Side-chain replacements in a minibinder against a pyrin domain-containing protein

The starting design was a 75-residue minibinder that set its strands and loops against a largely helical patch of a pyrin domain-containing protein from Protacanthopterygii. All structures and changes in binding described here were computed, not measured.

Target sequence: MGISSDELLAILDELGAAEVKRFQWYLNKGVLEGFPSIPKGRLEDKDRTDIVDTMVQAYNLDGAVTITVEILKKMNQNSLAGKLQENL

Starting design: SIEMIKRNVIRAAQKVSDEPEALKNPEVSVSPSGRLYKFKFKGQVIEYRKKSGKADLEEKDGTIKEFDVAEVLNQ

A model of the two together, with the target as the first chain:
């Protein structure tokens, strides 16, 4: 059974406000080959729900999960990354 | 309870805020996950993360102050 958008949102809800901004920065910077960066204009002033929707639109659900795990690892959020990986 | 969480979060935020008197009568919302509480005031916002017990206070000038609710209440 795959990861849902609600499960992605639950993970992002555990990030603090500064951490959400850093997560958005990684999405704009680009962190994984084959996953084009998301333009800053699609990320500015977006809440966690909008970020999930944007990732799913850009990468589909499986891709959104993959890139979220990668960004969380780069942020040293290994516990949250592990929670997502347990459901893969 | 939501009222107990609201009371504790606001009391803690009042100890760290530049404008503690403005932290009253918030609009309260809870995320679909049940993990994130938002308290919106007229120029300030508090986000409370239930699992960690930590909150972020955004002041009117955009400054963000992170604090542990229980730790601040014990000061």

In one binder loop, Ser31 and Ser33 hydrogen-bonded to target Asp13, while Pro32 and Ser33 rested on target Leu9 and Ala10, respectively. Binder Arg35 and Lys51 formed salt bridges with target Glu14. From the binder's strands, Leu36 lay against target Asp13 and Arg48, Glu47 paired with that arginine, Arg49 lay along target Glu14 and Gly16, and Asp56 hydrogen-bonded to the backbone of target Ala17.

In round 1, K51F rendered the binder less potent in predicted binding. Binder Lys51 had paired with target Glu14, though near the like charge of target Lys83. Phenylalanine cannot form that salt bridge, but the variant could not be placed reliably, leaving the cause uncertain.

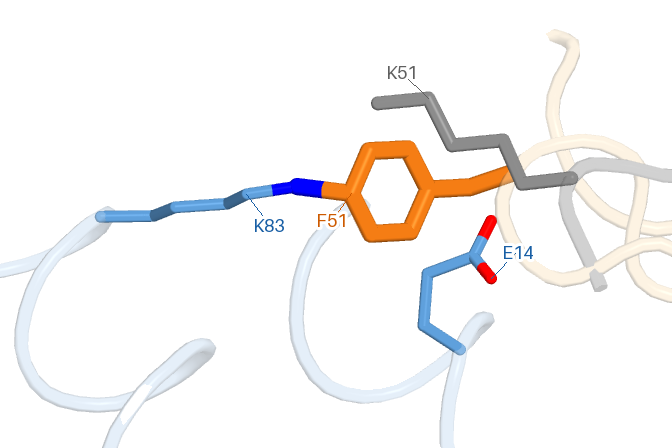
K51F beside target Glu14 and Lys83, with the old side chain gray, the new one orange and target residues blue. Only one of the repeated predictions is pictured each time, with dashes for its possible hydrogen bonds; the discussion ignores those that don't recur across predictions.

Owing to E47F in round 2, the modelled complex weakened. The replacement removed the third strand's charged partner for target Arg48, and no dependable binding arrangement emerged.

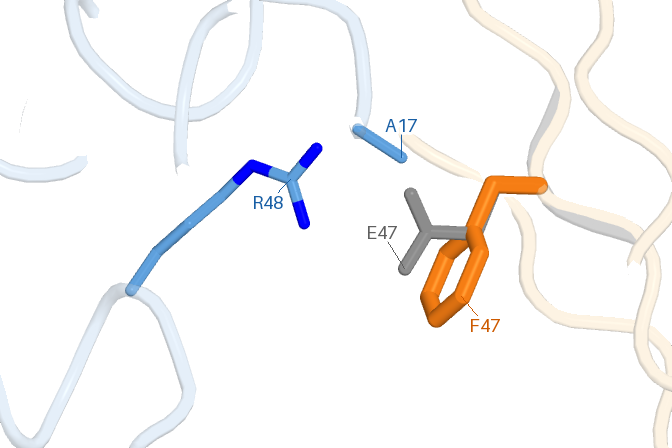
E47F laid onto the earlier design's pose, with target Ala17 and Arg48.

The Q44Y variant of round 3 showed improved predicted binding and became the best design so far. Neither glutamine nor tyrosine at this third-strand position kept a steady contact with the target, so direct contacts did not explain the gain. Tyrosine generally suits strands and may have supported the fold.

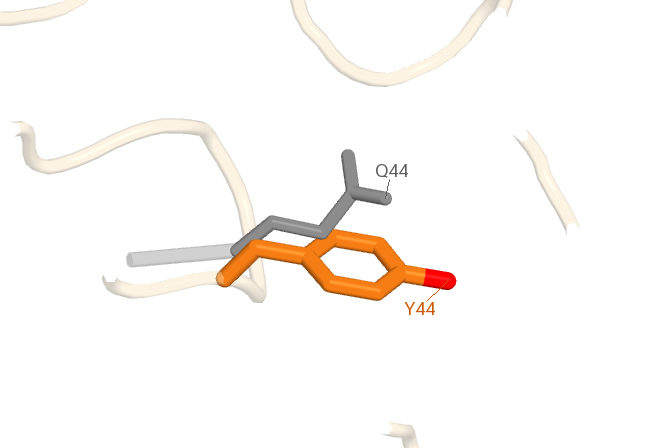
Q44Y, with no target residue close enough to be drawn.

In round 4, with Tyr44 carried forward, the effect of E47L was to reduce predicted target engagement. Leucine offered no charge to pair with target Arg48, which may be why the binder's placement became uncertain.

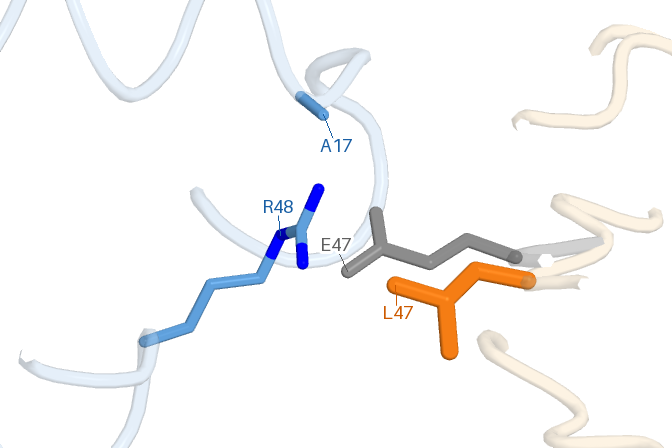
E47L with target Ala17 and Arg48.

In round 5, I64K rendered the binder far less potent in predicted binding. In the best design so far, Ile64 on the fifth strand nestled against target Ala17, Ala18 and Lys21. The variant had no clear docking position, plausibly because a positive charge suited neither the alanines nor the lysine.

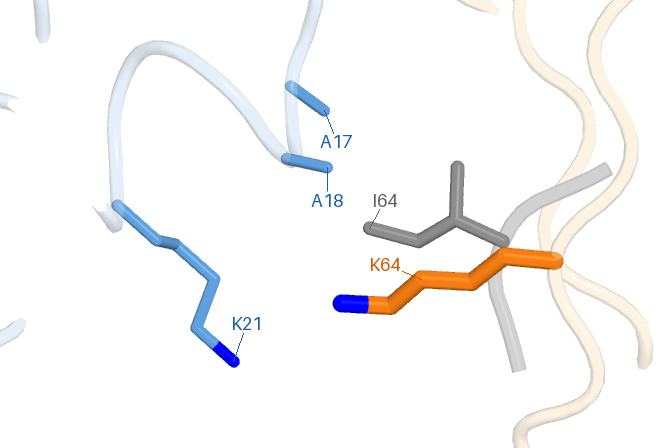
I64K with target Ala17, Ala18 and Lys21.

Owing to L36M and R49A in round 6, the modelled complex weakened greatly. Binder Leu36 on the second strand had covered target Asp13 and Arg48, and Arg49 on the third had covered target Glu14 and Gly16. The variant's placement was unreliable, and this round alone could not divide the blame.

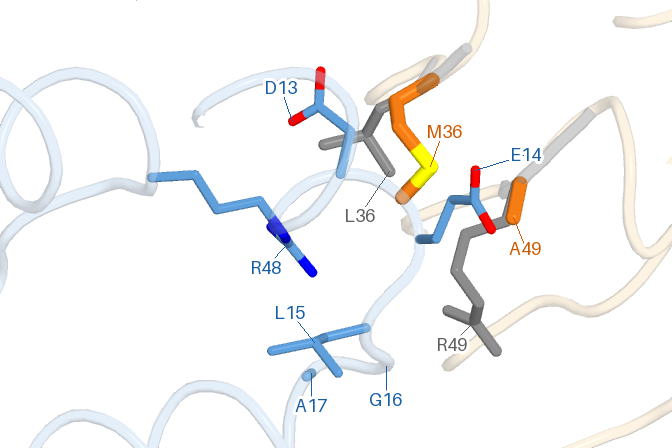
L36M and R49A laid onto the earlier pose, with target Asp13, Glu14, Leu15, Gly16, Ala17 and Arg48.

The S33D and D56Y variant of round 7 showed greatly reduced predicted binding, with no settled arrangement. Aspartate put a negative charge where serine had hydrogen-bonded to target Asp13, and bulky tyrosine replaced the fourth strand's link to the backbone of target Ala17. Either could have done the damage.

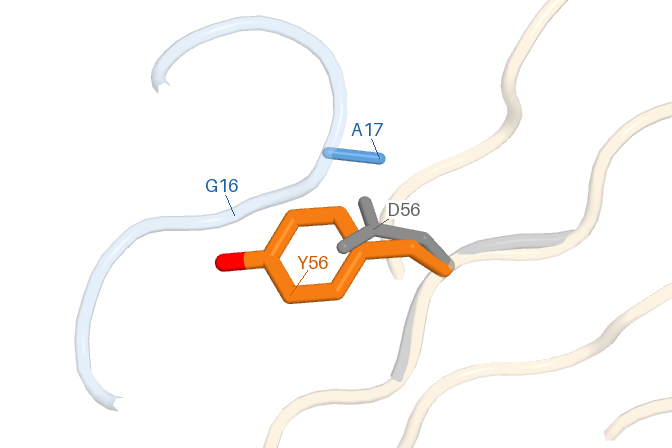
D56Y laid onto the earlier pose, with target Gly16 and Ala17.

Round 8 repeated E47F, now alongside Tyr44, and the effect was a large drop in predicted target engagement. The binder again could not be positioned with confidence, suggesting that an aromatic ring was a poor substitute for the salt bridge to target Arg48.

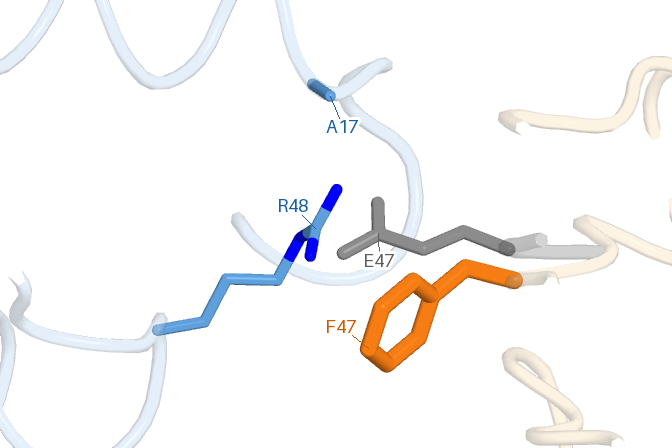
E47F with target Ala17 and Arg48.

In round 9, R35I and D56Y rendered the binder far less potent in predicted binding. They removed the side chains that bridged to target Glu14 and bonded to the backbone of target Ala17, and no trustworthy complex resulted. D56Y had now featured in two large losses, though never alone.

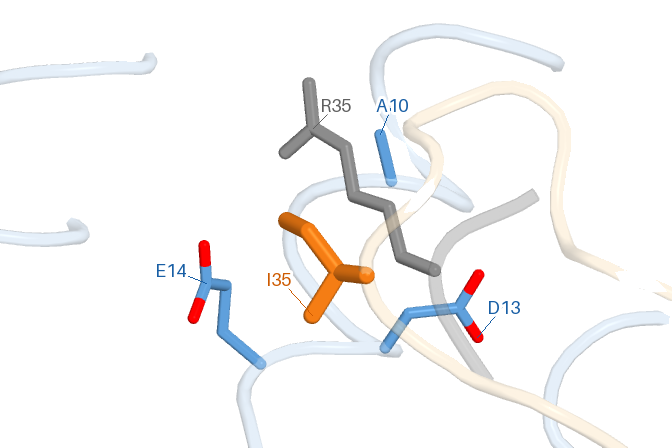
R35I with target Ala10, Asp13 and Glu14.

With K51V in round 10, the modelled complex stayed about as strong as before, and lysine was retained. Valine only grazed target Glu14, giving up the salt bridge but also ending the proximity of like charges at target Lys83. These effects may have cancelled. The earlier loss with phenylalanine therefore probably reflected its size or shape more than the missing charge.

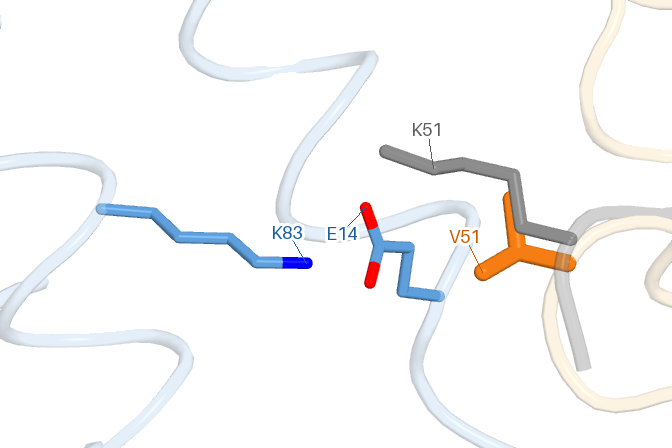
K51V with target Glu14 and Lys83.

The S33N and R49T variant of round 11 showed sharply reduced predicted binding and could not be docked reliably. Asparagine may have been too large for serine's place against target Ala10 and Asp13, or threonine too short to follow arginine along target Glu14 and Gly16. The two effects were not separated.

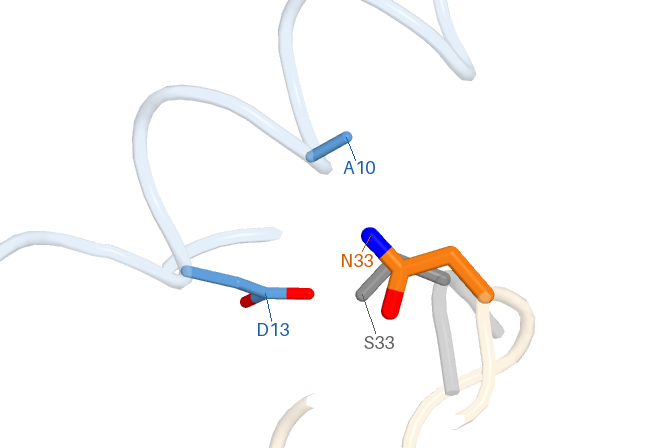
S33N laid onto the earlier pose, with target Ala10 and Asp13.

In round 12, the effect of L36N was much poorer predicted target engagement, with the binder's position left in doubt. Leucine had leaned on target Asp13 and Arg48. Even charged side chains have nonpolar stretches of carbon, which leucine probably covered better than polar asparagine could.

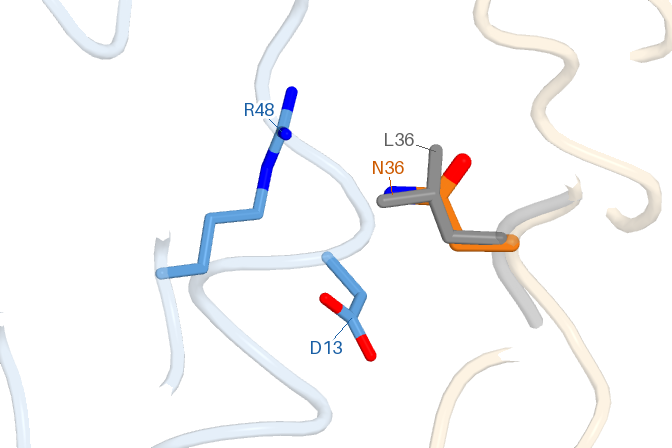
L36N laid onto the earlier pose, with target Asp13 and Arg48.

In round 13, I64W left the binder about equally potent in predicted binding and was not kept. Tryptophan still touched target Ala17 but lost isoleucine's contacts with target Ala18 and Lys21. Set beside I64K, this suggested that the position tolerated hydrophobic bulk better than positive charge.

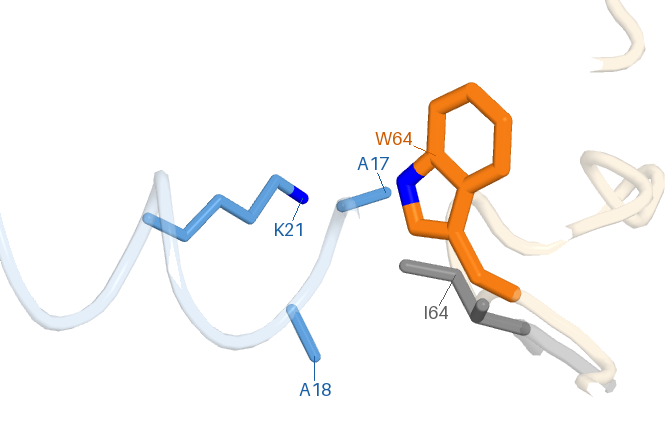
I64W with target Ala17, Ala18 and Lys21.

Owing to E47Y and K51R in round 14, the modelled complex weakened. Tyrosine lost the salt bridge to target Arg48 and found no lasting contact. Binder Arg51 kept the bridge to target Glu14 and also pressed against it, still near target Lys83. Elsewhere, binder Arg49 gained contact with target Leu15, and binder Lys38 was no longer close to target Arg48. The lost bridge seemed the likelier cause, given the earlier Glu47 replacements, but neither change was tested alone.

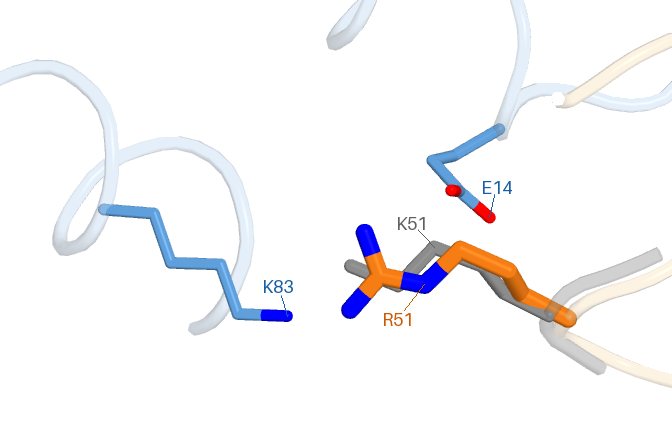
K51R with target Glu14 and Lys83.

The R49A variant of round 15 showed greatly reduced predicted binding and no well-defined placement. A methyl group presumably could not cover target Glu14 and Gly16 as arginine had. This replacement was thus enough for a loss like that of round 6, leaving the effect of L36M unknown.

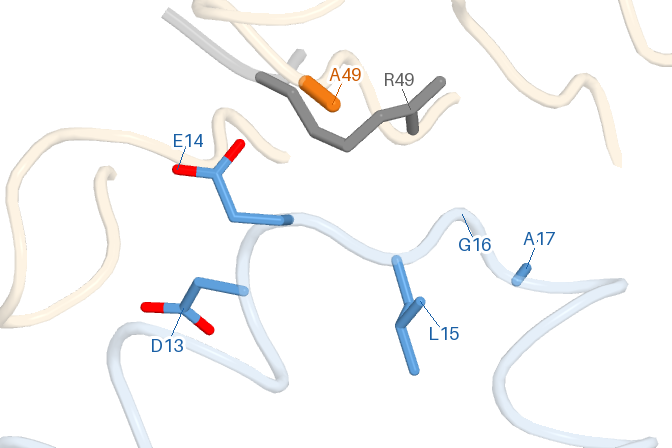
R49A with target Asp13, Glu14, Leu15, Gly16 and Ala17.

In round 16, the effect of R49V was a steep fall in predicted target engagement, again without a reliable arrangement. Valine is hydrophobic and suits strands, so the surface at target Glu14 and Gly16 apparently called for arginine's reach, its charge, or both.

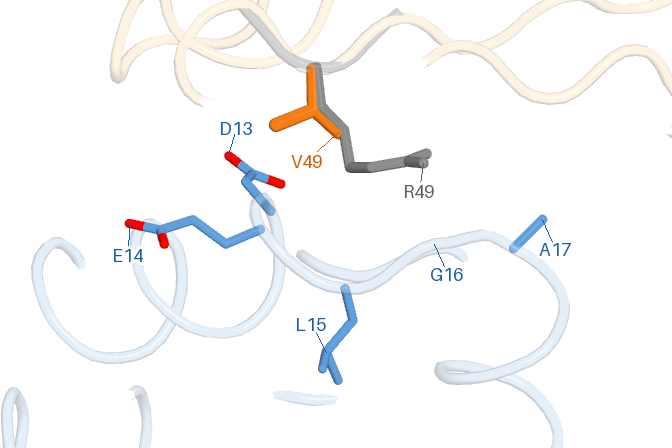
R49V laid onto the earlier pose, with target Asp13, Glu14, Leu15, Gly16 and Ala17.

In round 17, R35N rendered the binder more potent in predicted binding and joined Q44Y in the best design so far. This loop position exchanged its salt bridge with target Glu14 for a hydrogen bond to the backbone of target Asp13, and binder Lys51 settled against Glu14. A short side chain gripping the backbone may have anchored the loop better than flexible arginine, while Lys51 still supplied a countercharge.

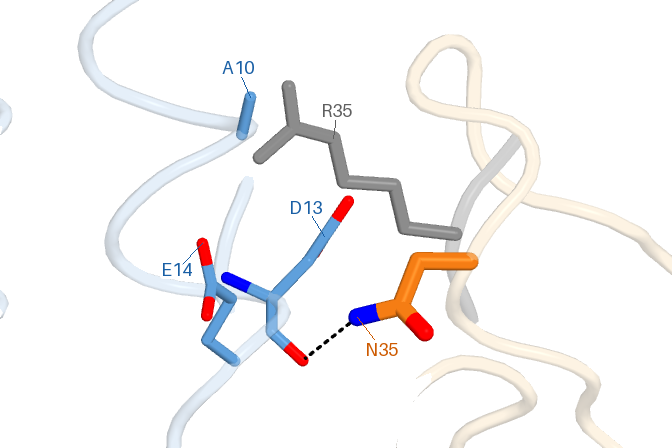
R35N with target Ala10, Asp13 and Glu14.

Owing to K38N in round 18, the modelled complex weakened greatly. Binder Lys38 on the second strand had sat near the like charge of target Arg48, whereas asparagine made no persistent contact. Removing a repulsion should have helped, so these contacts did not explain the loss. The lysine may have supported the binder's own sheet.

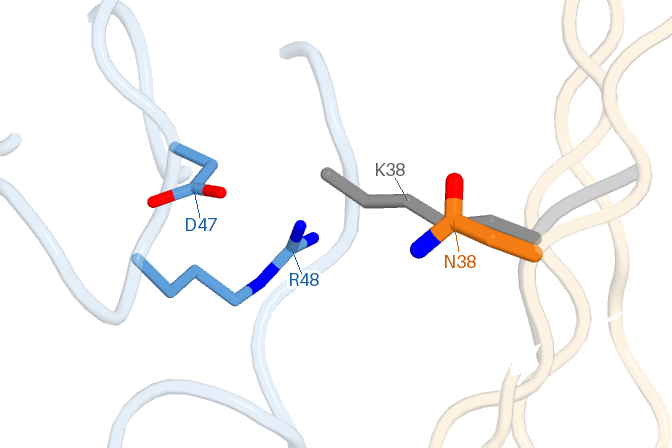
K38N with target Asp47 and Arg48.

The I10V and E58I variant of round 19 showed improved predicted binding, and both replacements were kept. Binder position 10, in the first helix, had no steady target contact before or after. On the fourth strand, Glu58 had formed a salt bridge with target Lys21, whereas Ile58 rested on target Ala17. Added nonpolar contact was a plausible reason for the gain, though neither replacement could be credited alone.

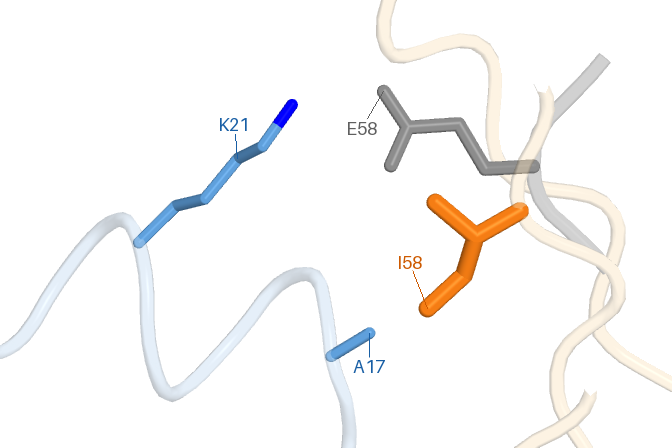
E58I with target Ala17 and Lys21.

The best design overall carried I10V, R35N, Q44Y and E58I. Its predicted binding was far better than that of the starting design, and its interface was modelled with confidence.

Final design: SIEMIKRNVVRAAQKVSDEPEALKNPEVSVSPSGNLYKFKFKGYVIEYRKKSGKADLIEKDGTIKEFDVAEVLNQ

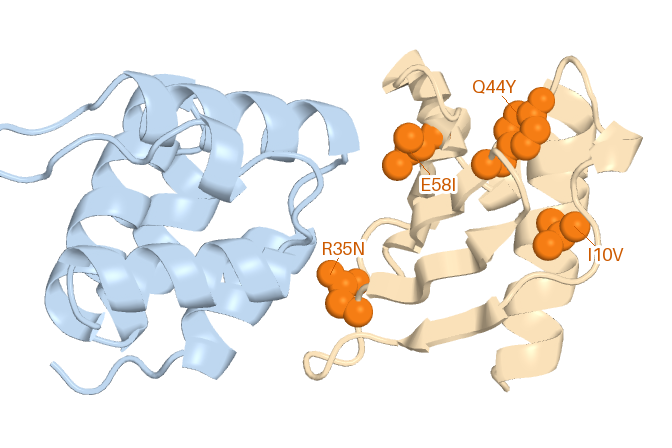
The whole final complex, with the target pale blue, the binder pale orange and side chains that differ from the start as orange spheres.

Around target Asp13 and Glu14, the predictions favored a binder loop with short hydrogen-bonding side chains: Asn35 for the target backbone, alongside Ser31 and Ser33, although neither serine was tested alone. On the binder's strands they favored hydrophobic Leu36 against target Asp13 and Arg48, acidic Glu47 opposite that arginine, and long Arg49 across target Glu14, Leu15 and Gly16. Around target Ala17, the favored design combined a hydrogen bond from binder Asp56 with nonpolar cover from Ile58 and Ile64, though the parts played by Asp56 and Ile58 were not isolated. Binder Tyr44 and Lys38 were preferred for reasons their target contacts did not reveal.

In the binder, the predictions argued against removing the acid at 47, shortening Arg49, and placing asparagine at 36 or 38, lysine at 64 or phenylalanine at 51. Salt bridges were not equally valuable: designs that gave up those at binder positions 35, 51 or 58 could match or improve predicted binding, whereas every variant that gave up the bridge from Glu47 to target Arg48 fared worse.